Antibody Fv mutations against ClpS

The target was the ATP-dependent Clp protease adapter protein ClpS from an unclassified Rhizobium.

Target sequence: MSDNDIALKPKARSKPKLDRPKLYKVILVNDDFTPREFVIMVLKAVFRMSEETGYRVMLTAHKLGTSVVVVCAKDIAETKAKEAVDFGKEAGFPLMFVTEPEE

Starting Fv, with heavy (HC) and light (LC) chains each numbered sequentially: VH: DVQLQESGPGLVKPSQSLSLTCTVTGYSITSPANHNWIRQFPGNKLEWMGYIYYDGDTRYNPSLKSRISITRDTSKNQFFLQLNSVTTEDTATYYCAIRNQENSYWGQGTLVTVSA VL: DIVLTQSPTIMSVSPGEKVTLTCSASSSVYNFFLYWYQQKPGSSPKVWIYSASNLASGVPARFSGSGSGTSYSLTISSMEAEDAASYFCLQVNLTPSTFGGGTKLELK

Predicted starting complex, target first:
């Protein structure tokens, strides 16, 4: 289970599953403390979302517990998640973004 | 009913270490927030020194570099400041403060004088 | 470091006058990370405005906050004697957090 195990499988009896590096989801995790407006600000600042898209992502996390924010390369996903979590730390909120492999 | 109280020596000699305790009541230091040390110099200038986050992570003002350490004891609901190698320029009123976005709780402050 | 500049250092106003205190940042600060504190002599600072424009609990409605980016203001619509104090802005957008030098607001 390697986070970097994305490759073409040229000798496999089946065709390769991926033509590109393995991708990771950045996931916003809902919490009861972080204001909605702050969440939207972070989504705009770190993930370059429009106001409308940020609102939809925030609302999805509120209603369903989590929302997928972006799918990208592992290093980028981890860097963006950390940047977003750090916004919360500076403001004193438990804002949480996590990463996990895309299936 | 949240109260913060600074305690520690009010007089410290140059080159020694300054150690202060913040005792917190009415609020758990494991609740989401940052737990700060802030000082106010003669002439009223305020300087943020650093914080310990509710998960134990710390951030320090680079101006204090390796001289500062902030720690905590969650079982006593206390967090601590240690400032090493003090000089007379470290004479100030020292505050502990807890901040989350909407709330800011400050202690009454304690004057620490650094003098030979 | 983000330098916050507050001018003037001292401001004297008459009761009932409108007051505007300014805070200029050396680089952009998100509104959520901009605070105003009030401090009276012998007391610790108290948060007065958070997120640039939201009044802290117990702050009279005559106070307001505005601004964005590098320019922020605290306004008192009508000066009251109890408003005489020092006012500091604080940014927590970028470590280290920094305070402005403060404006001492005096009643004329």
């Amino acid at each position: 289970m390697s986070d970097n195990d994305i490759a073409l499988k040229p000798k496999a009896r089946s065709k390769p599953k991926l033509d590109r590096p393995k991708l990771y989801k950045v996931i916003l995790v809902n919490d009861d403390f972080t204001p909605r407006e702050f969440v939207i600000m972070v989504l705009k600042a770190v993930f370059r979302m429009s106001e409308e898209t940020g609102y939809r992502v925030m609302l999805t996390a509120h209603k369903l517990g989590t929302s997928v924010v972006v799918v990208c390369a592992k290093d980028i996903a981890e860097t963006k998640a950390k940047e977003a979590v750090d916004f919360g730390k500076e403001a004193g909120f438990p804002l949480m973004f996590v990463t996990e492999p895309e299936e | 009913d949240v109260q913060l109280q600074e305690s520690g020596p009010g007089l410290v000699k140059p080159s020694q270490s300054l150690s202060l305790t913040c005792t917190v009541t009415g609020y758990s230091i494991t609740s989401p927030a940052n737990h700060n040390w802030i000082r106010q110099f003669p002439g009223n200038k305020l300087e943020w020194m650093g914080y310990i986050y509710y998960d134990g992570d710390t951030r320090y003002n680079p101006s204090l570099k390796s001289r500062i350490s902030i720690t905590r004891d969650t079982s006593k609901n206390q967090f601590f400041l240690q400032l090493n190698s003090v000089t007379t320029e470290d004479t100030a009123t020292y505050y502990c403060a807890i901040r989350n976005q909407e709330n800011s709780y400050w202690g009454q402050g304690t004057l620490v004088t650094v003098s030979a | 470091d983000i330098v916050l500049t507050q001018s003037p250092t001292i401001m004297s106003v008459s009761p009932g006058e409108k007051v505007t205190l300014t805070c200029s940042a050396s680089s952009s600060v998100y509104n959520f990370f901009l605070y105003w504190y009030q401090q009276k002599p012998g007391s610790s600072p108290k948060v007065w405005i958070y997120s640039a424009s939201n009044l802290a609990s117990g702050v009279p409605a005559r106070f307001s906050g505005s601004g964005s980016g590098t320019s922020y203001s605290l306004t008192i619509s009508s000066m009251e004697a109890e408003d005489a104090a020092s006012y500091f802005c604080l940014q927590v957008n970028l470590t280290p957090s920094t305070f402005g030098g403060g404006t001492k607001l005096e009643l004329k």

All structures and outcomes here were computed, not measured in experiments.

1. The first design was HC Y53→G / LC F32→P. In CDR-H2, Y53 lay against target K89 and G92 and hydrogen-bonded to the F93 backbone, while in CDR-L1, F32 rested on target E37, F38 and M41. Predicted binding was far weaker than at the start, with no reliable binding pose. Removing both aromatic rings probably cost too much contact surface, and proline may also have distorted the loop.

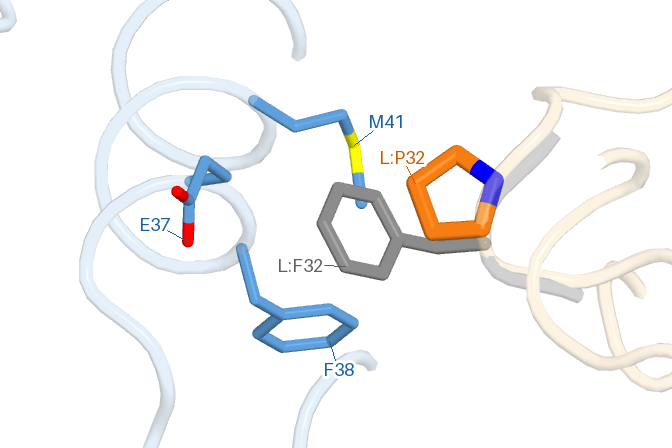
LC F32→P laid onto the earlier pose, with the old side chain gray, the new one orange and target E37, F38 and M41 blue. Throughout, dashed lines are the polar contacts of just the one model drawn; the text counts only contacts that most of the models share.

2. Next came HC Y54→F / LC Y35→F. HC Y54 touched target P94, and LC Y35 had no consistent target contact. The pair was predicted to be harmless but no improvement, so the starting sequence remained the working design. HC F54 still met P94 and LC F35 still made no lasting contact, suggesting that neither hydroxyl mattered much.

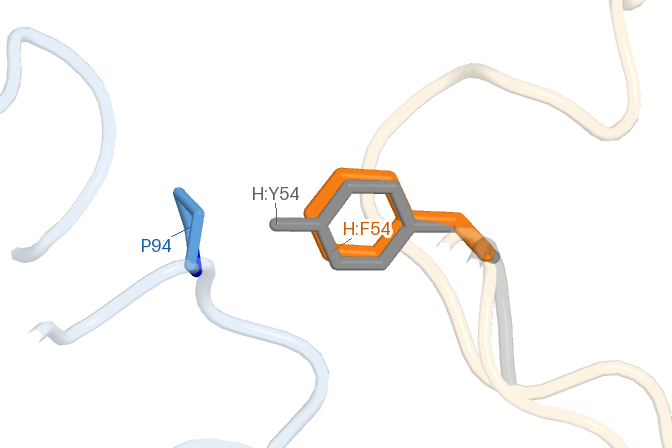
HC Y54→F beside target P94.

3. HC N34→W / LC Y30→I changed both CDR1 loops. HC N34 hydrogen-bonded to the backbone of target K89 and E90, and LC Y30 covered target M41, A45 and F87. The result was a large predicted loss, without a dependable pose. Tryptophan probably could not reproduce asparagine's close polar fit, though the smaller isoleucine may share the blame.

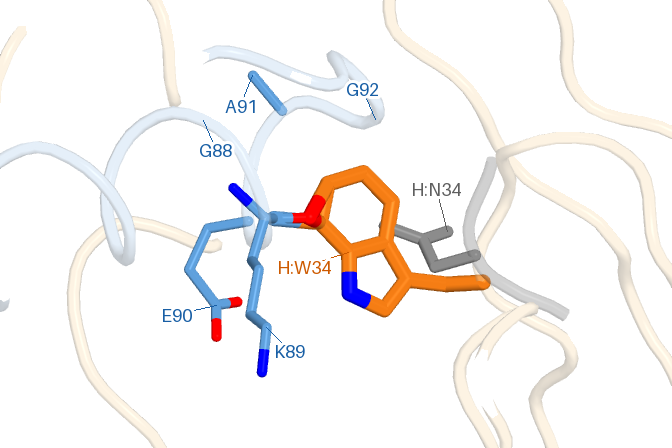
HC N34→W with target G88 through G92.

4. This design combined HC N34→Y / HC Y51→R / HC N100→F. N34 held the target backbone, Y51 leaned on and hydrogen-bonded to target E90, and N100 in CDR-H3 only grazed target A91 and G92. The combination was expected to hurt badly, and the complex could not be modelled confidently. Arginine might have paired with E90, but added bulk at neighbouring sites may have crowded the interface.

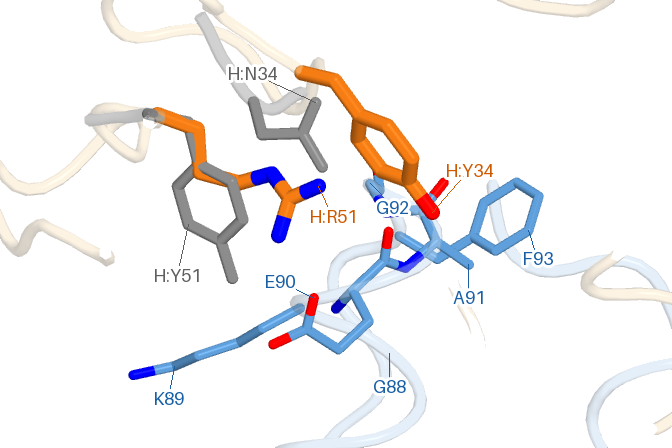
HC N34→Y / HC Y51→R laid onto the earlier pose, with target G88 through F93.

5. HC Y51→D / HC Y53→I / LC V92→I replaced the tyrosines against target E90 and K89, plus a CDR-L3 valine that brushed E90. These mutations were predicted to weaken binding greatly, and no convincing pose emerged. Aspartate near E90 could have been repelled, and isoleucine offered neither the flat face nor the hydroxyl of HC Y53.

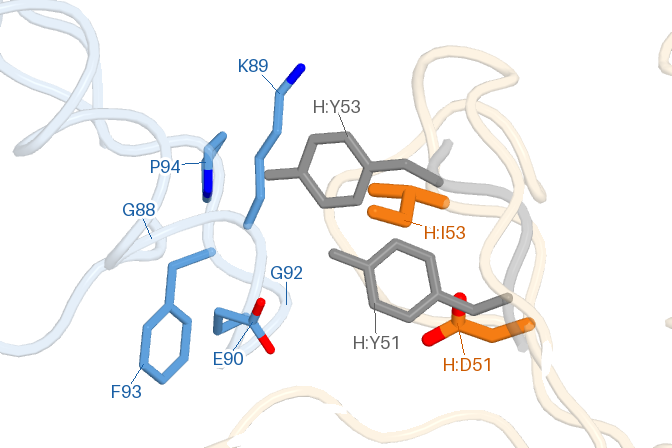
HC Y53→I / HC Y51→D near target K89, E90, G92 and F93.

6. In HC Y51→W / LC Y35→F, the first mutation replaced a ring that contacted and hydrogen-bonded to target E90, and the second a residue with no regular target contact. Predicted binding was stronger, and this became the working design. HC W51 kept a hydrogen bond to E90 and extended its packing to K89, while LC F35 still lacked a partner. The indole, with a broader face and its own hydrogen-bond donor, was the likelier cause, although it was not tested alone.

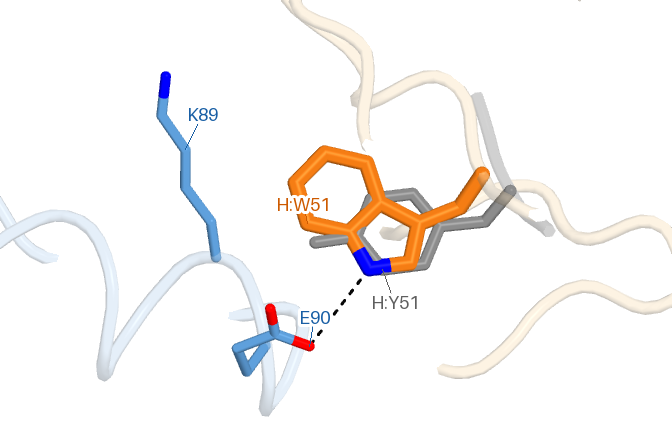
HC Y51→W with target K89 and E90.

7. The next design was HC N34→V / LC F32→T / LC F33→L. HC N34 bonded to the target backbone, LC F32 met target E37, F38 and M41, and LC F33 sat among target F38, M41, F87 and A91. The set was predicted to be harmful. The pose shifted: HC V34 lay on target G92, F93 and P94, LC T32 retained only E37, and LC L33 touched F38 and F93. HC Y27, W51 and Y54 gained contacts, but W51 left K89 and HC R59 lost its salt bridge to target D86. The new packing apparently did not repay what was lost.

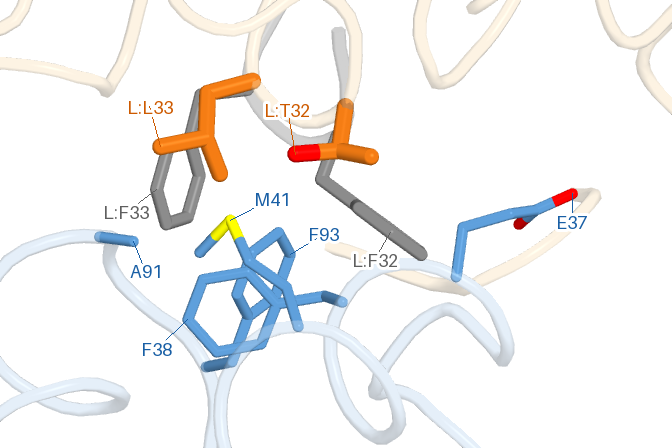
LC F33→L / LC F32→T, with the old binder laid onto the new pose near target E37, F38, M41 and F93.

8. HC P32→G / HC N34→H altered CDR-H1, where P32 had rested on target F33 and P94 and N34 had bonded to the K89 and E90 backbone. Binding was predicted to be much weaker than for the working design, and the pose was uncertain. Glycine may have loosened the loop, and histidine, though polar, may have lacked asparagine's geometry.

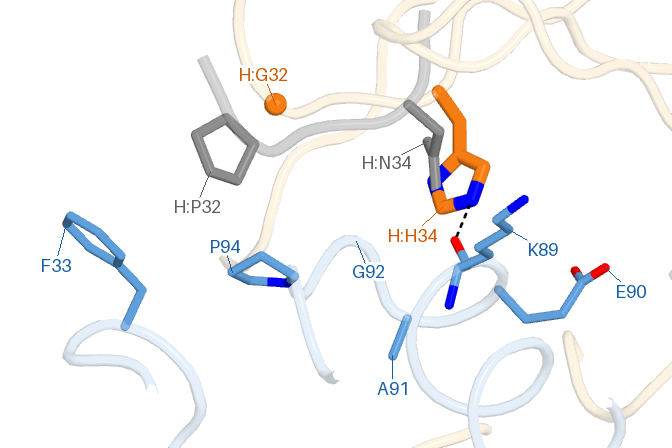
HC N34→H / HC P32→G near target F33, K89, E90 and P94.

9. HC P32→G / HC D57→I / LC V92→S replaced the proline against target F33 and P94, an aspartate salt-bridged to target K89, and the valine at the edge of target E90. A large loss was predicted, again with no trustworthy pose. Losing loop rigidity, the charge pair or the valine could each have contributed.

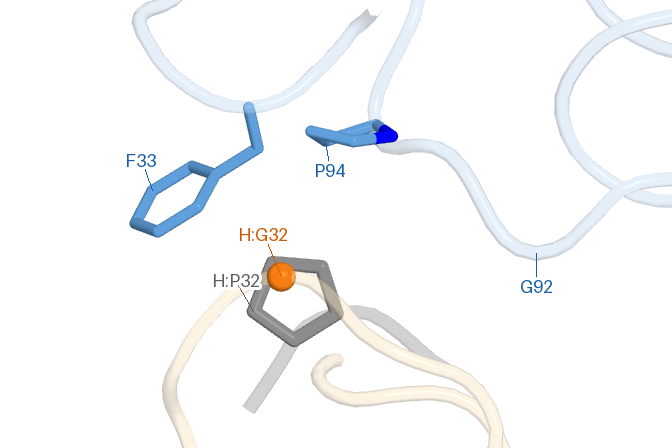
HC P32→G with target F33, G92 and P94.

10. HC Y53→W was made alone. The tyrosine had contacted target K89 and G92 and hydrogen-bonded to the F93 backbone. The mutation was predicted to strengthen binding and joined the working design. W53 gave up that hydrogen bond but spread across K89, G92 and F93, and HC Q101 gained contact with target F33. Broad coverage seemed to matter more here than the hydroxyl, plausibly because glycine leaves room for a flat ring to approach the target's backbone.

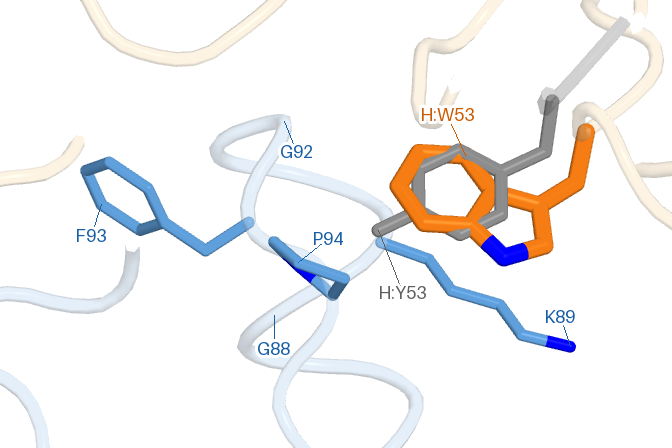
HC Y53→W near target K89, G92 and F93.

11. LC F33→Y added a hydroxyl to the ring lying among target F38, M41, F87 and A91. This was expected to hurt, and it was not kept. The tyrosine preserved those contacts, reached E90 and hydrogen-bonded to the F87 backbone, so the contacts alone did not explain the loss. One possibility is that burying a polar group in this greasy site cost more than the bond returned.

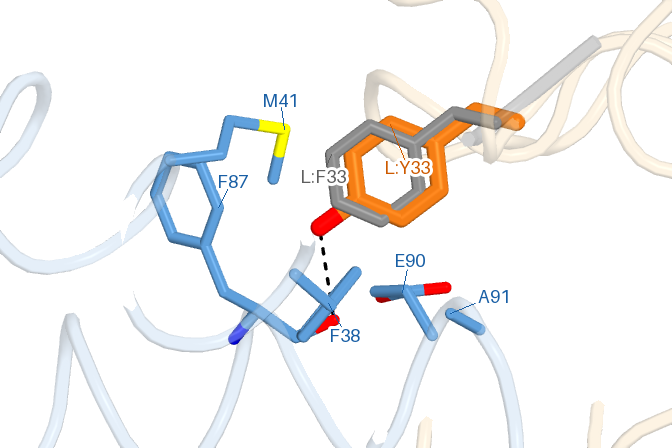
LC F33→Y with target F38, M41, F87, E90 and A91.

12. HC W53→Y / LC V92→S swapped the tryptophan on target K89, G92 and F93 back to tyrosine and replaced the valine skimming target E90. Predicted binding fell sharply. HC Y53 recovered its bond to the F93 backbone, LC S92 stayed marginal, and HC Y54 and LC F33 picked up target P94 and E90, respectively. The drop exceeded the gain in design 10, suggesting that serine carried its own cost, though its contacts did not show why.

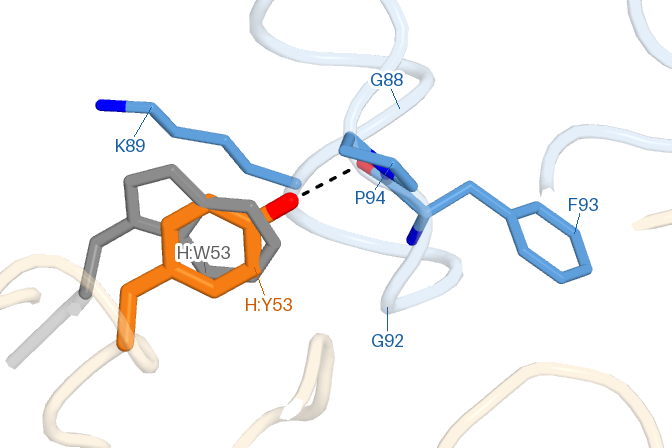
HC W53→Y near target K89, G92 and F93.

13. LC F32→R replaced the ring resting on target E37 and F38. It was predicted to be very harmful, and the model found no reliable pose. Although E37 offered an opposite charge, the site apparently depended more on aromatic packing against F38, consistent with the designs carrying proline or threonine here.

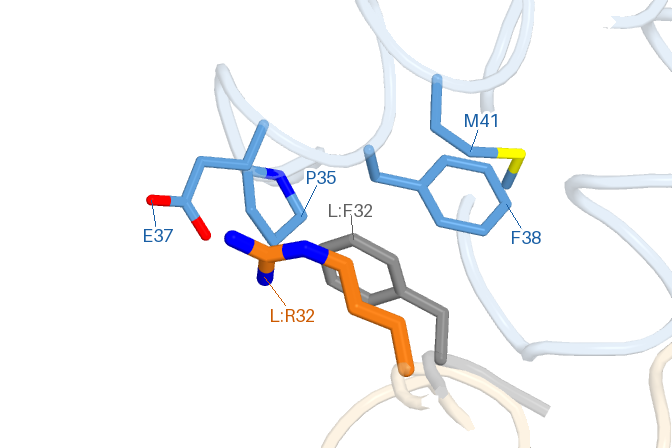
LC F32→R laid onto the earlier pose, with target P35, E37, F38 and M41.

14. This design was HC T58→I / HC R59→K / LC F33→M. HC T58 had no stable target contact, HC R59 paired with target D86 but sat near positively charged K82, and LC F33 occupied the site at target F38, M41, F87 and A91. The outcome was a predicted gain, and all three entered the working design. HC I58 still made no steady contact, HC K59 kept the D86 salt bridge without the close approach to K82, and LC M33 touched F38, F87 and A91. Reduced repulsion or methionine's flexible, nonpolar fit could have helped, but neither was isolated.

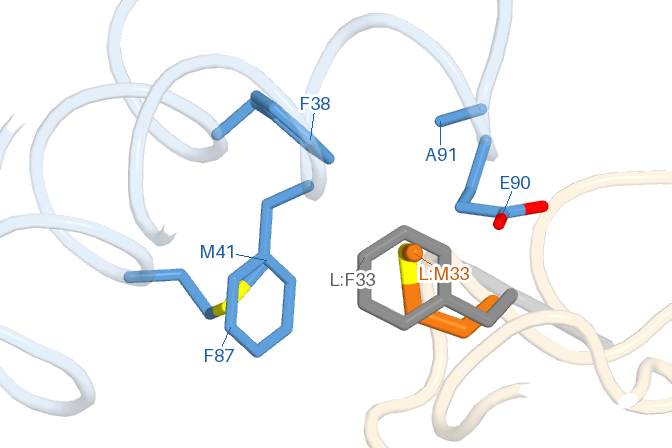
LC F33→M among target F38, M41, F87, E90 and A91.

15. HC W53→D / LC S97→N changed the indole over target K89, G92 and F93 and a CDR-L3 serine hydrogen-bonded to target E90. The pair was predicted to weaken binding substantially. HC D53 formed a salt bridge with K89 but left G92 and F93, while LC N97 still bonded to E90. HC R99 gained a salt bridge to E90, whereas HC N34 and LC T95 lost their hydrogen bonds to that residue. The new charge pairs probably could not replace the ring and those bonds.

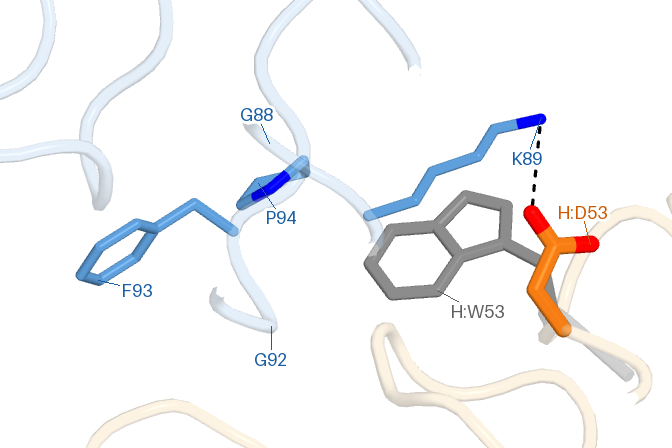
HC W53→D near target K89, G92 and F93.

16. HC N34→T / LC Y30→S shortened the asparagine bonded to the backbone of target K89 and E90 and the tyrosine covering target M41, A45 and F87. Predicted binding was far weaker. HC T34 scarcely reached K89, LC S30 kept only M41, and HC W53 lost G92 and F93, although HC R99 gained a salt bridge to E90. Both replacements were probably too short to hold their original partners.

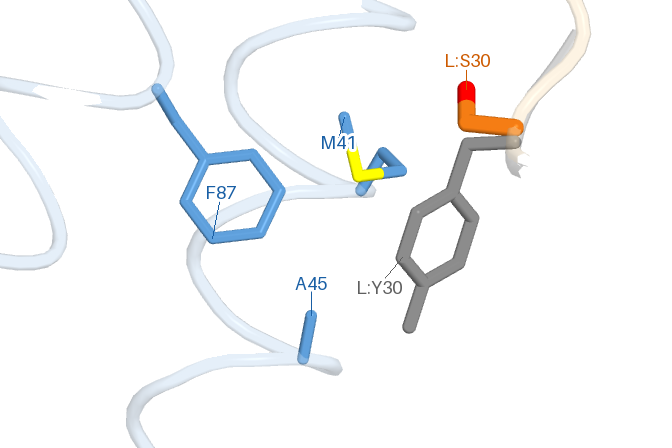
LC Y30→S with target M41, A45 and F87.

The best overall was design 14, carrying HC Y51→W / HC Y53→W / HC T58→I / HC R59→K / LC F33→M / LC Y35→F. It had a confidently modelled interface and far stronger predicted binding than the start.

Final sequence: VH: DVQLQESGPGLVKPSQSLSLTCTVTGYSITSPANHNWIRQFPGNKLEWMGWIWYDGDIKYNPSLKSRISITRDTSKNQFFLQLNSVTTEDTATYYCAIRNQENSYWGQGTLVTVSA VL: DIVLTQSPTIMSVSPGEKVTLTCSASSSVYNFMLFWYQQKPGSSPKVWIYSASNLASGVPARFSGSGSGTSYSLTISSMEAEDAASYFCLQVNLTPSTFGGGTKLELK

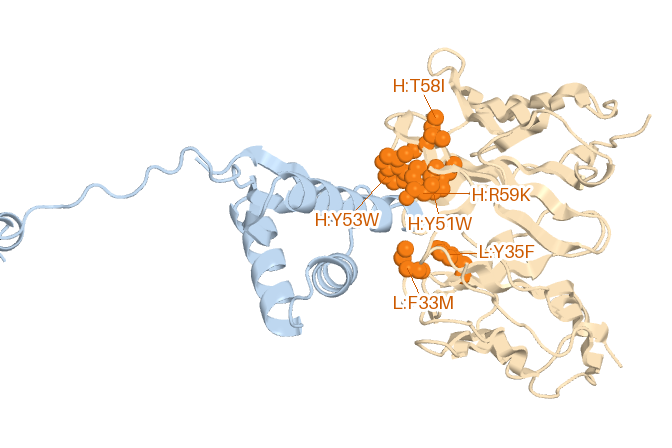
The final complex, with the target pale blue, the binder pale orange and the mutated side chains as orange spheres.

Against this target, the predictions favored broad aromatic faces over K89 through F93, supplied by tryptophans at HC 51 and 53. They also favored keeping HC N34 on the K89 and E90 backbone: every design replacing it fared worse, although each carried other mutations. In the final model, target E90 took side-chain hydrogen bonds from HC W51, LC T95 and LC S97. HC D55 and D57 paired with target K89, D57 also with K82, and HC K59 with D86.

The target's hydrophobic patch around F38, M41, A45 and F87 was best matched by rings at LC 30 and 32 and a nonpolar side chain, methionine or phenylalanine, at LC 33. The clearest things to avoid were arginine at LC 32 and tyrosine at LC 33. With less certainty, the predictions also disfavored replacing HC P32 or LC V92, or trading an interface ring for a small or charged residue, even one that gained a salt bridge.